# Shaping a nanobody against the toxin RelE

The target is the addiction module toxin RelE from Lactobacillaceae.

Target sequence: MKIRFESSCKSFFKKHPHTQKLAEQKIAAAIDKEIKTGMTKVKLAIREKINGLACYEFRLNLGKIGSVRIAFTFHQELATIYFITTDLQKSTFSNEIQHVFKK

Starting nanobody, numbered sequentially along its chain: DVQLVESGGGLVQPGGSLRLSCAASGFTGNNYFASWFRQAPGKEREFIGAINWDGGSTYYAVSEKGRFTISRDNSKNTLYLQMNSLRPEDTAVYYCAAKDLSPDWGSGRNKLYWGQGTLVTVSS

All structures and binding effects described here are predicted by computation, and none has been measured in a laboratory.

## CDR3 and the neighbouring binding surface

The first step is L101Y, in the binder's CDR3. L101 rests against target V42, L44 and Y56 and shares a backbone hydrogen bond with L44. In terms of binding, the change presumably leaves the binder on par with the starting design. Tyrosine keeps those neighbours, adds target K43 and trades the L44 bond for hydrogen bonds to the backbone of target M39 and V42. The site seems to accept a ring without rewarding it, and leucine stays.

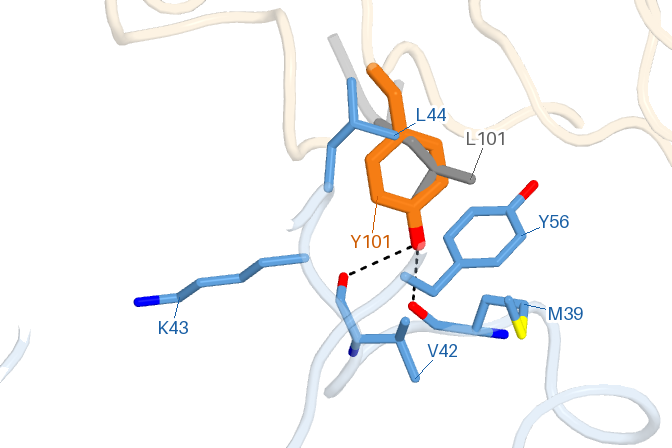
L101Y, with the old side chain in gray, the new one in orange and target M39, V42, K43, L44 and Y56 in blue. Here and below, any dashes link polar atoms that lie close in one sampled model; a bond that most other predictions lack is treated as absent in the text.

Next comes S35D+P103L+L112W. Binder S35 grazes target G38, P103 grazes target L44, and L112 lies against target T40. This variant is predicted to lose much of its affinity and is set aside. No reliable bound arrangement emerges, so contacts cannot explain the loss. A buried charge at 35 or excess bulk at 112 could contribute.

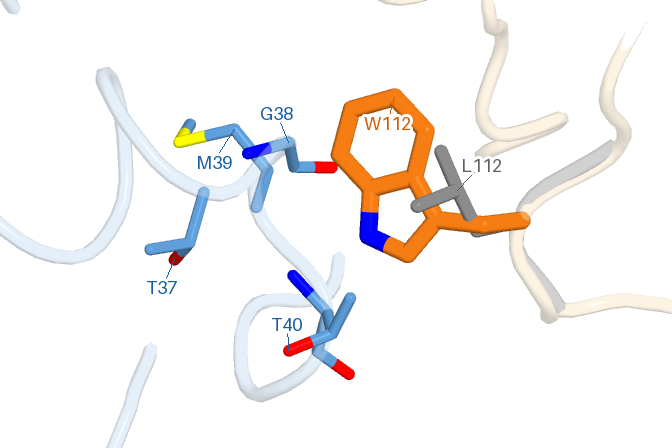
L112W, with the variant laid onto the earlier design's pose, beside target T37, G38, M39 and T40.

F33P+S35R+L112S alters two of the same positions along with CDR1 residue F33, which contacts target I35, M39 and F74. Adding these changes should make binding far weaker, and they are dropped. Again the binder cannot be placed with confidence. Removing a ring from a hydrophobic patch while putting a large charged group nearby is plausibly costly, though no single change can be blamed.

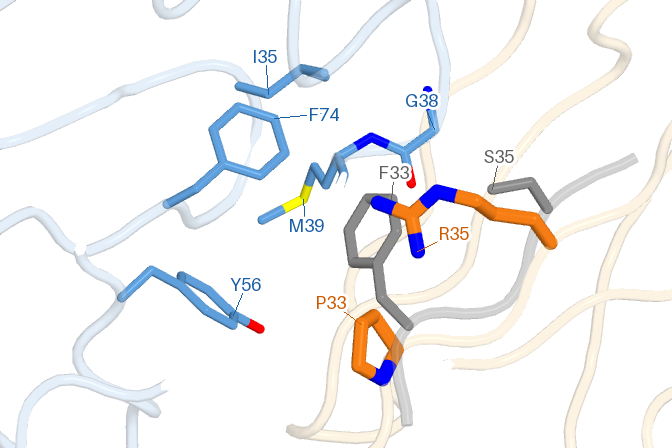
F33P and S35R with target I35, G38, M39, Y56 and F74.

S57D+L101I+L112F pairs changes to both CDR3 leucines with one at CDR2 residue S57, which touches target F74 and hydrogen-bonds to its backbone. With these changes, the binder is expected to hold the target about as firmly as before. It shifts position, and D57 only skims target L53 and H75. I101 keeps the backbone bond to target L44, while F112 still meets target T40. Binder F47 gains target T37 and G38 as binder F37 loses target K36 and T37, so gains may offset losses. The starting design stays.

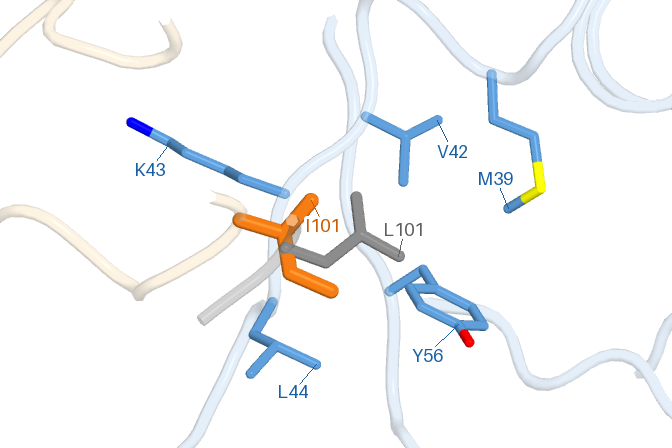
L101I with target M39, V42, K43, L44 and Y56.

F33I+K99Q+L101Y revisits binder F33 and L101 and also replaces K99, which lies along target M39 and T40 and hydrogen-bonds to the backbone of M39 and V42. The combination presumably makes the binder far inferior to the best design so far, and it is discarded. There is no trustworthy model of the complex. Since L101Y alone is tolerated, suspicion falls on losing the F33 ring, the K99 amine or both.

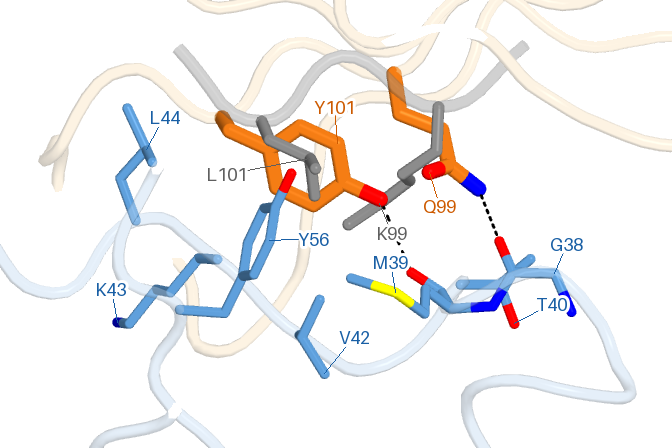
L101Y and K99Q with target G38, M39, T40, V42, K43, L44 and Y56.

P103V replaces the CDR3 proline that lightly brushes target L44. The variant gains predicted affinity and becomes the best design so far. Valine itself scarcely reaches target K43, but the adjacent binder residue D104 now forms a salt bridge with that lysine. The benefit is probably indirect: releasing proline's backbone constraint may let the loop bring its acid to the target's positive charge.

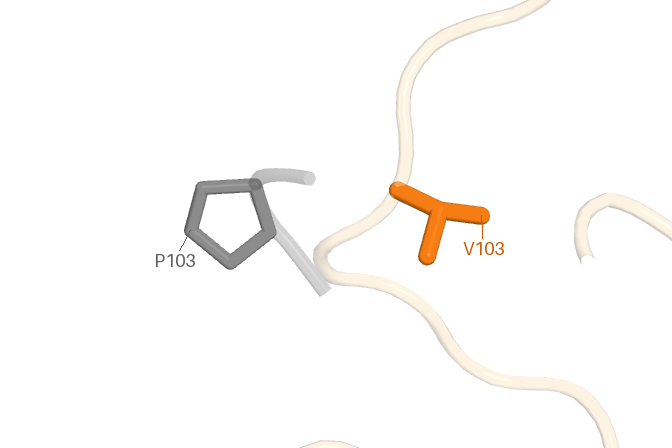
P103V, with the old binder laid onto the new pose and no target residue close enough to be drawn.

## The CDR2 and CDR3 flanks

Y59M changes a CDR2 tyrosine that contacts target M1, I35, K36, F74 and Q76 and hydrogen-bonds to target D32. It should make little difference to binding. Methionine retains only M1 and I35 and loses the hydrogen bond, which suggests that this hydrophobic contact supplies much of what the position offers. Tyrosine is kept.

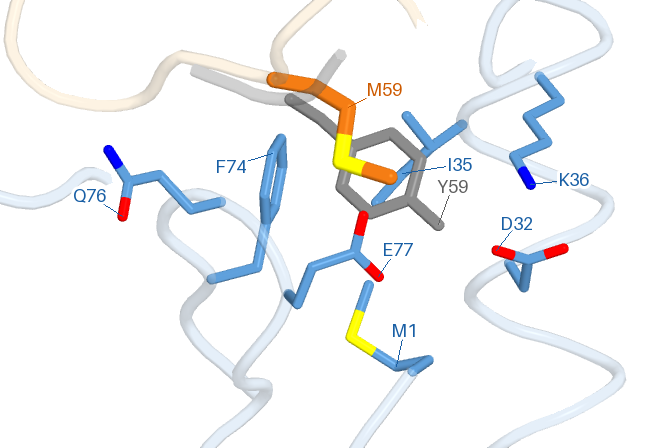
Y59M with target M1, D32, I35, K36, F74, Q76 and E77.

W105P replaces a CDR3 tryptophan lying over target K41, V42 and K43. With this change, the binder is predicted to hold the target more firmly, and it is carried forward with P103V. Proline covers the same residues, while binder N110 gains a hydrogen bond to the backbone of target T40 and binder L101 exchanges target K43 for V42. The large indole is apparently dispensable, and proline may steady a loop shape that suits this stretch.

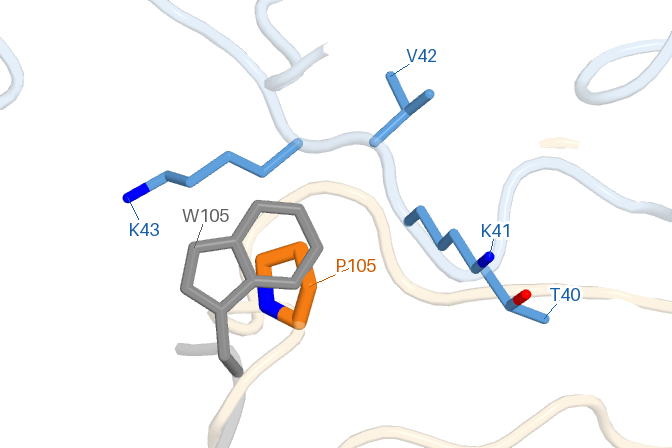
W105P with target T40, K41, V42 and K43.

G55D puts an acid at a CDR2 glycine that has no lasting contact with the target. For binding, the result is presumably far inferior to the best design so far, so glycine remains. D55 forms a salt bridge with target K49, but the binder shifts. Its F33 leaves target I35 and F74 for Y56, and its F37 loses target K36. The new ion pair, or the loss of glycine's backbone freedom, may draw the binder out of a better hydrophobic fit.

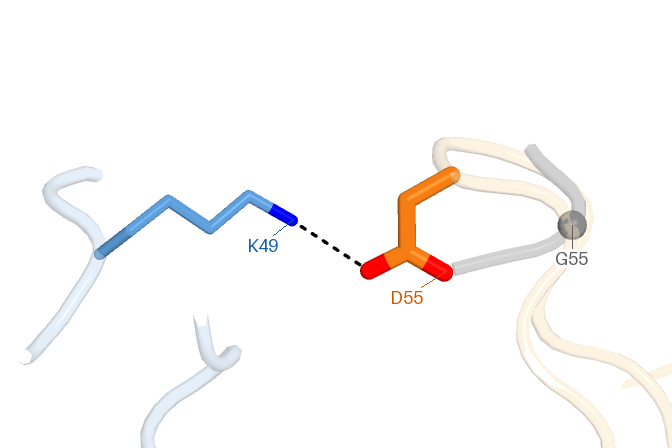
G55D near target K49, with the old binder laid onto the new pose.

## The hydrophobic patch and the loop around target G38

N52F replaces a CDR2 asparagine that hydrogen-bonds to target Y56. The variant roughly keeps its computed affinity and is not adopted at this step. The ring settles against target I35, M39, Y56 and F74, but binder F33 loses F74 and binder T58 loses a backbone bond to target Q76. The added packing seems only to repay what is given up.

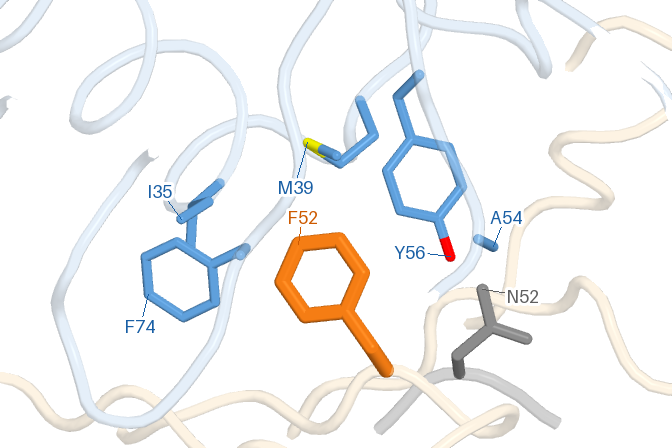
N52F with target I35, M39, A54, Y56 and F74.

L112F, now made alone, enlarges a CDR3 residue that touches target G38 and T40. It should weaken binding, and leucine is retained. Phenylalanine meets the same residues, so the contacts offer no clear explanation. A rigid ring may sit less comfortably against this loop, a cost that the accompanying changes and shifted position could have masked in S57D+L101I+L112F.

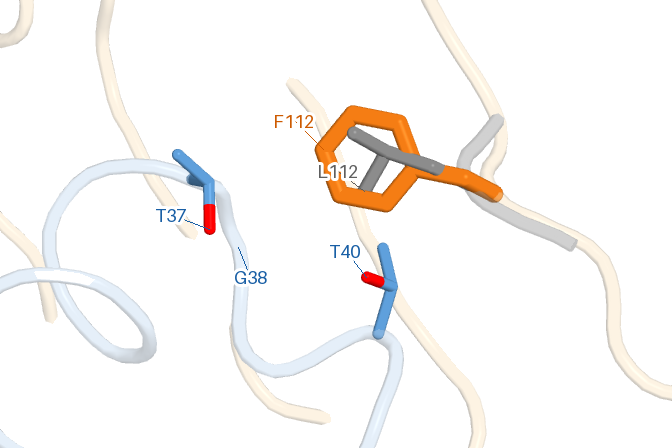
L112F with target T37, G38 and T40.

S35Y enlarges the binder serine that just reaches target I35 and G38. With tyrosine there, the modelled binder holds the target less firmly, and serine stays. The ring presses against both residues and hydrogen-bonds to the backbone of target I35. However, binder K99 and L101 both lose their hold on target V42, and binder F37 loses target K36. Bulk here appears to disturb neighbouring contacts that are worth more than the new ones.

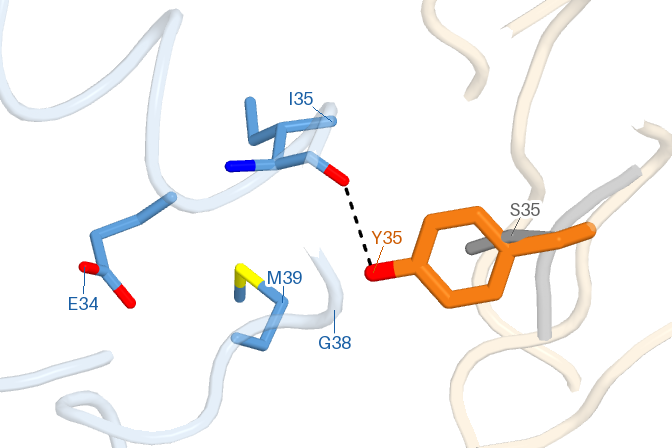
S35Y with target E34, I35, G38 and M39.

N52F+W53P+R109L again replaces the asparagine bonded to target Y56, together with binder W53 and R109, neither of which touches the target consistently. The combination presumably makes the binder superior to the best design so far, and all three changes are carried forward. F52 contacts target I35, M39, Y56 and F74, P53 joins it on Y56, and L109 makes no steady contact. Binder K65 gains a salt bridge to target E77, while binder D54 loses its bridge to target K49. Because N52F alone is neutral, at least one companion seems necessary. Proline may shape CDR2 around the new ring, but its effect is not isolated.

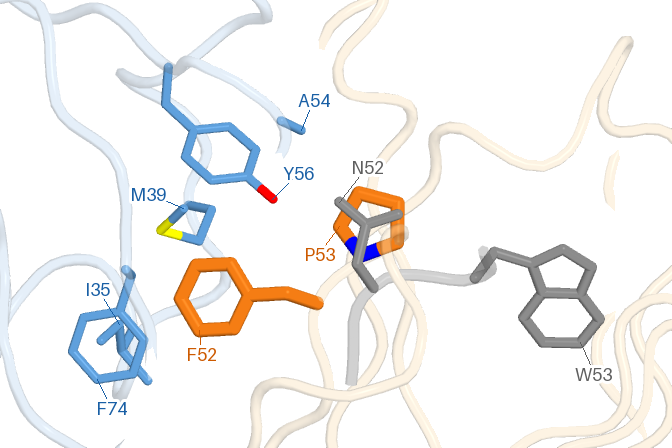
N52F and W53P with target I35, M39, A54, Y56 and F74.

## Side chains across the three binding loops

D54G removes a CDR2 side chain that now only skims target L53, A54, Y56 and F74. The variant is predicted to keep its affinity. Glycine makes just a glancing contact with target K49. With its salt bridge already gone, the aspartate probably has little left to contribute, though it remains in the design.

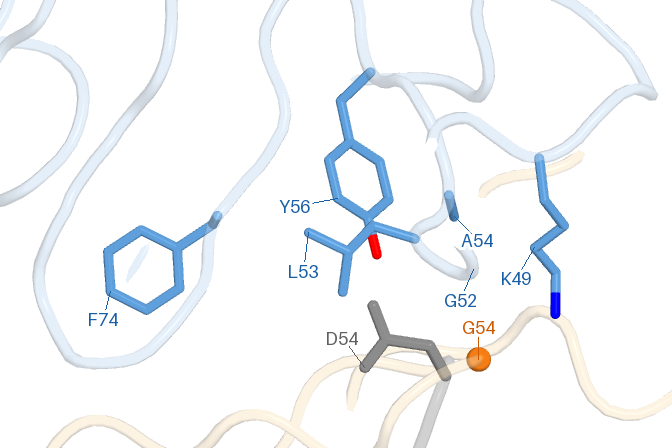
D54G with target K49, G52, L53, A54, Y56 and F74.

F33H changes the CDR1 ring that now rests on target I35, G38 and M39. Binding should be much the same, and phenylalanine stays. Histidine keeps G38 and M39 but loses I35. A more polar ring may suffice because binder F52 also covers target I35.

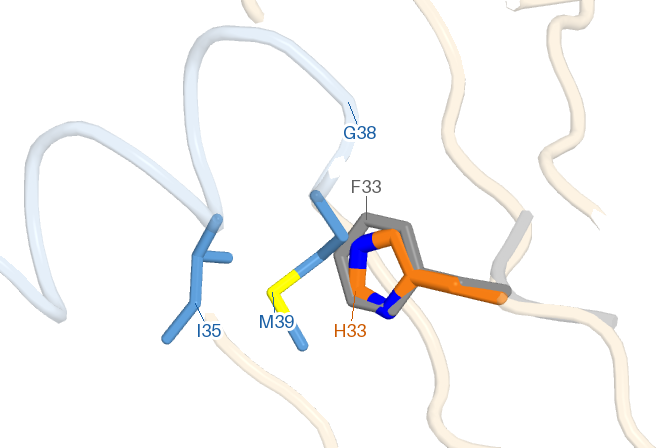
F33H with target I35, G38 and M39.

N31D adds a charge to the CDR1 residue lying against target L44. With it, the binder is expected to hold the target about as firmly. Aspartate, similar in shape, preserves that contact. Elsewhere binder D104 gains a salt bridge to target K90 and binder P105 loses target K41, perhaps an even trade. The change is not kept.

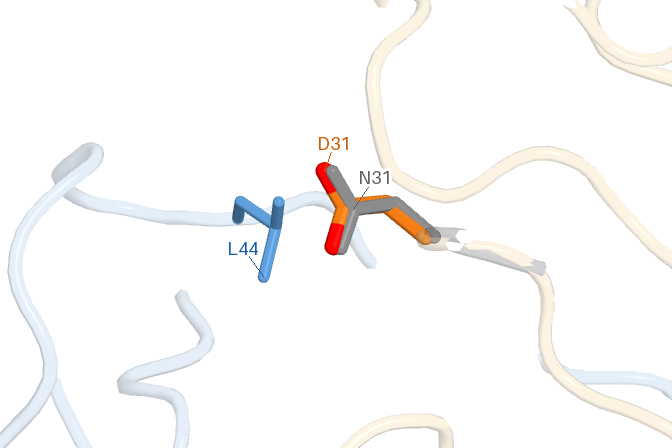
N31D with target L44.

F52Y adds a hydroxyl to the binder ring seated among target I35, M39, Y56 and F74. In terms of binding, this presumably leaves the binder far inferior to the best design so far, and it is rejected. Tyrosine retains only F74, and binder S57 loses its packing against that residue. The hydroxyl probably finds neither room nor a partner in the hydrophobic patch and displaces the ring. The original asparagine is also polar, but may be short enough to avoid this problem.

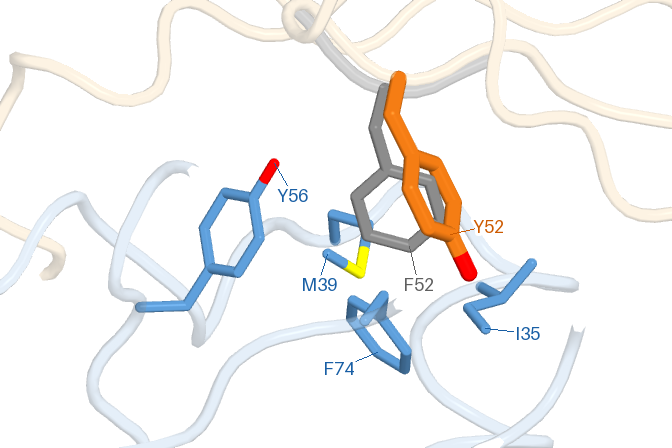
F52Y with target I35, M39, Y56 and F74.

L112Q makes a polar replacement for the CDR3 leucine, which now contacts target G38. The variant keeps about the same predicted affinity, and leucine stays. Glutamine still meets G38. Binder K99 gains a hydrogen bond to the backbone of target M39, while binder F33 loses G38. A flexible side chain of moderate size seems adequate here, whether polar or not.

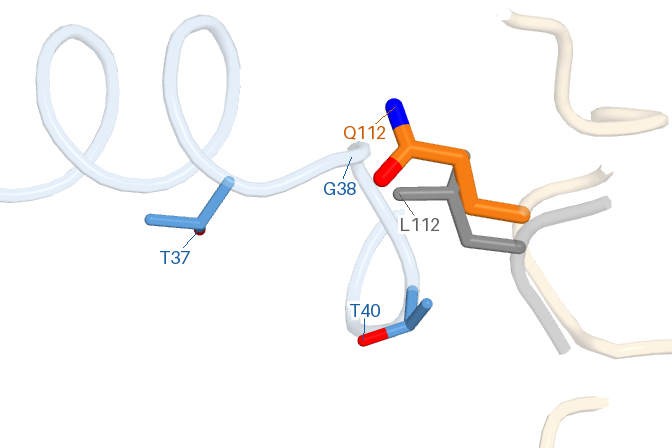
L112Q with target T37, G38 and T40.

## The interface as a whole

The best design overall carries N52F+W53P+P103V+W105P+R109L. It is predicted to bind far better than the starting nanobody, and its interface is modelled with confidence.

Final sequence: DVQLVESGGGLVQPGGSLRLSCAASGFTGNNYFASWFRQAPGKEREFIGAIFPDGGSTYYAVSEKGRFTISRDNSKNTLYLQMNSLRPEDTAVYYCAAKDLSVDPGSGLNKLYWGQGTLVTVSS

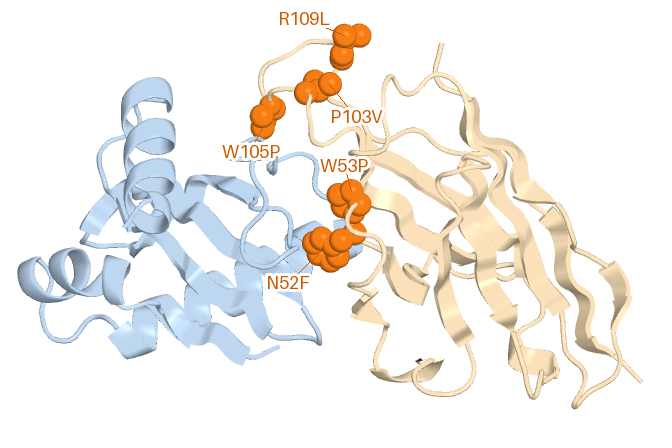
The final complex, with the target in pale blue, the binder in pale orange and side chains that differ from the start as orange spheres.

The predictions favor a binder that covers the patch formed by target I35, M39, Y56 and F74 with nonpolar side chains. Phenylalanine suits binder position 52, with a gain seen only alongside P53 and L109. Around it, binder position 33 accepts phenylalanine or histidine, and position 59 accepts tyrosine or methionine.

Along the target loop from G38 to L44, they favor a CDR3 that hydrogen-bonds to the backbone through K99, L101 and N110 and presents D104 to target K43. Valine at binder position 103 and proline at 105 appear to help by shaping CDR3. Position 101 accepts leucine or tyrosine, and 112 accepts leucine or glutamine.

The predictions argue against tyrosine at binder position 52, aspartate in place of G55, bulk at 35 and an aromatic ring at 112. A new salt bridge or hydrogen bond appears to be a poor bargain when it unsettles the contacts with the hydrophobic patch or the target loop.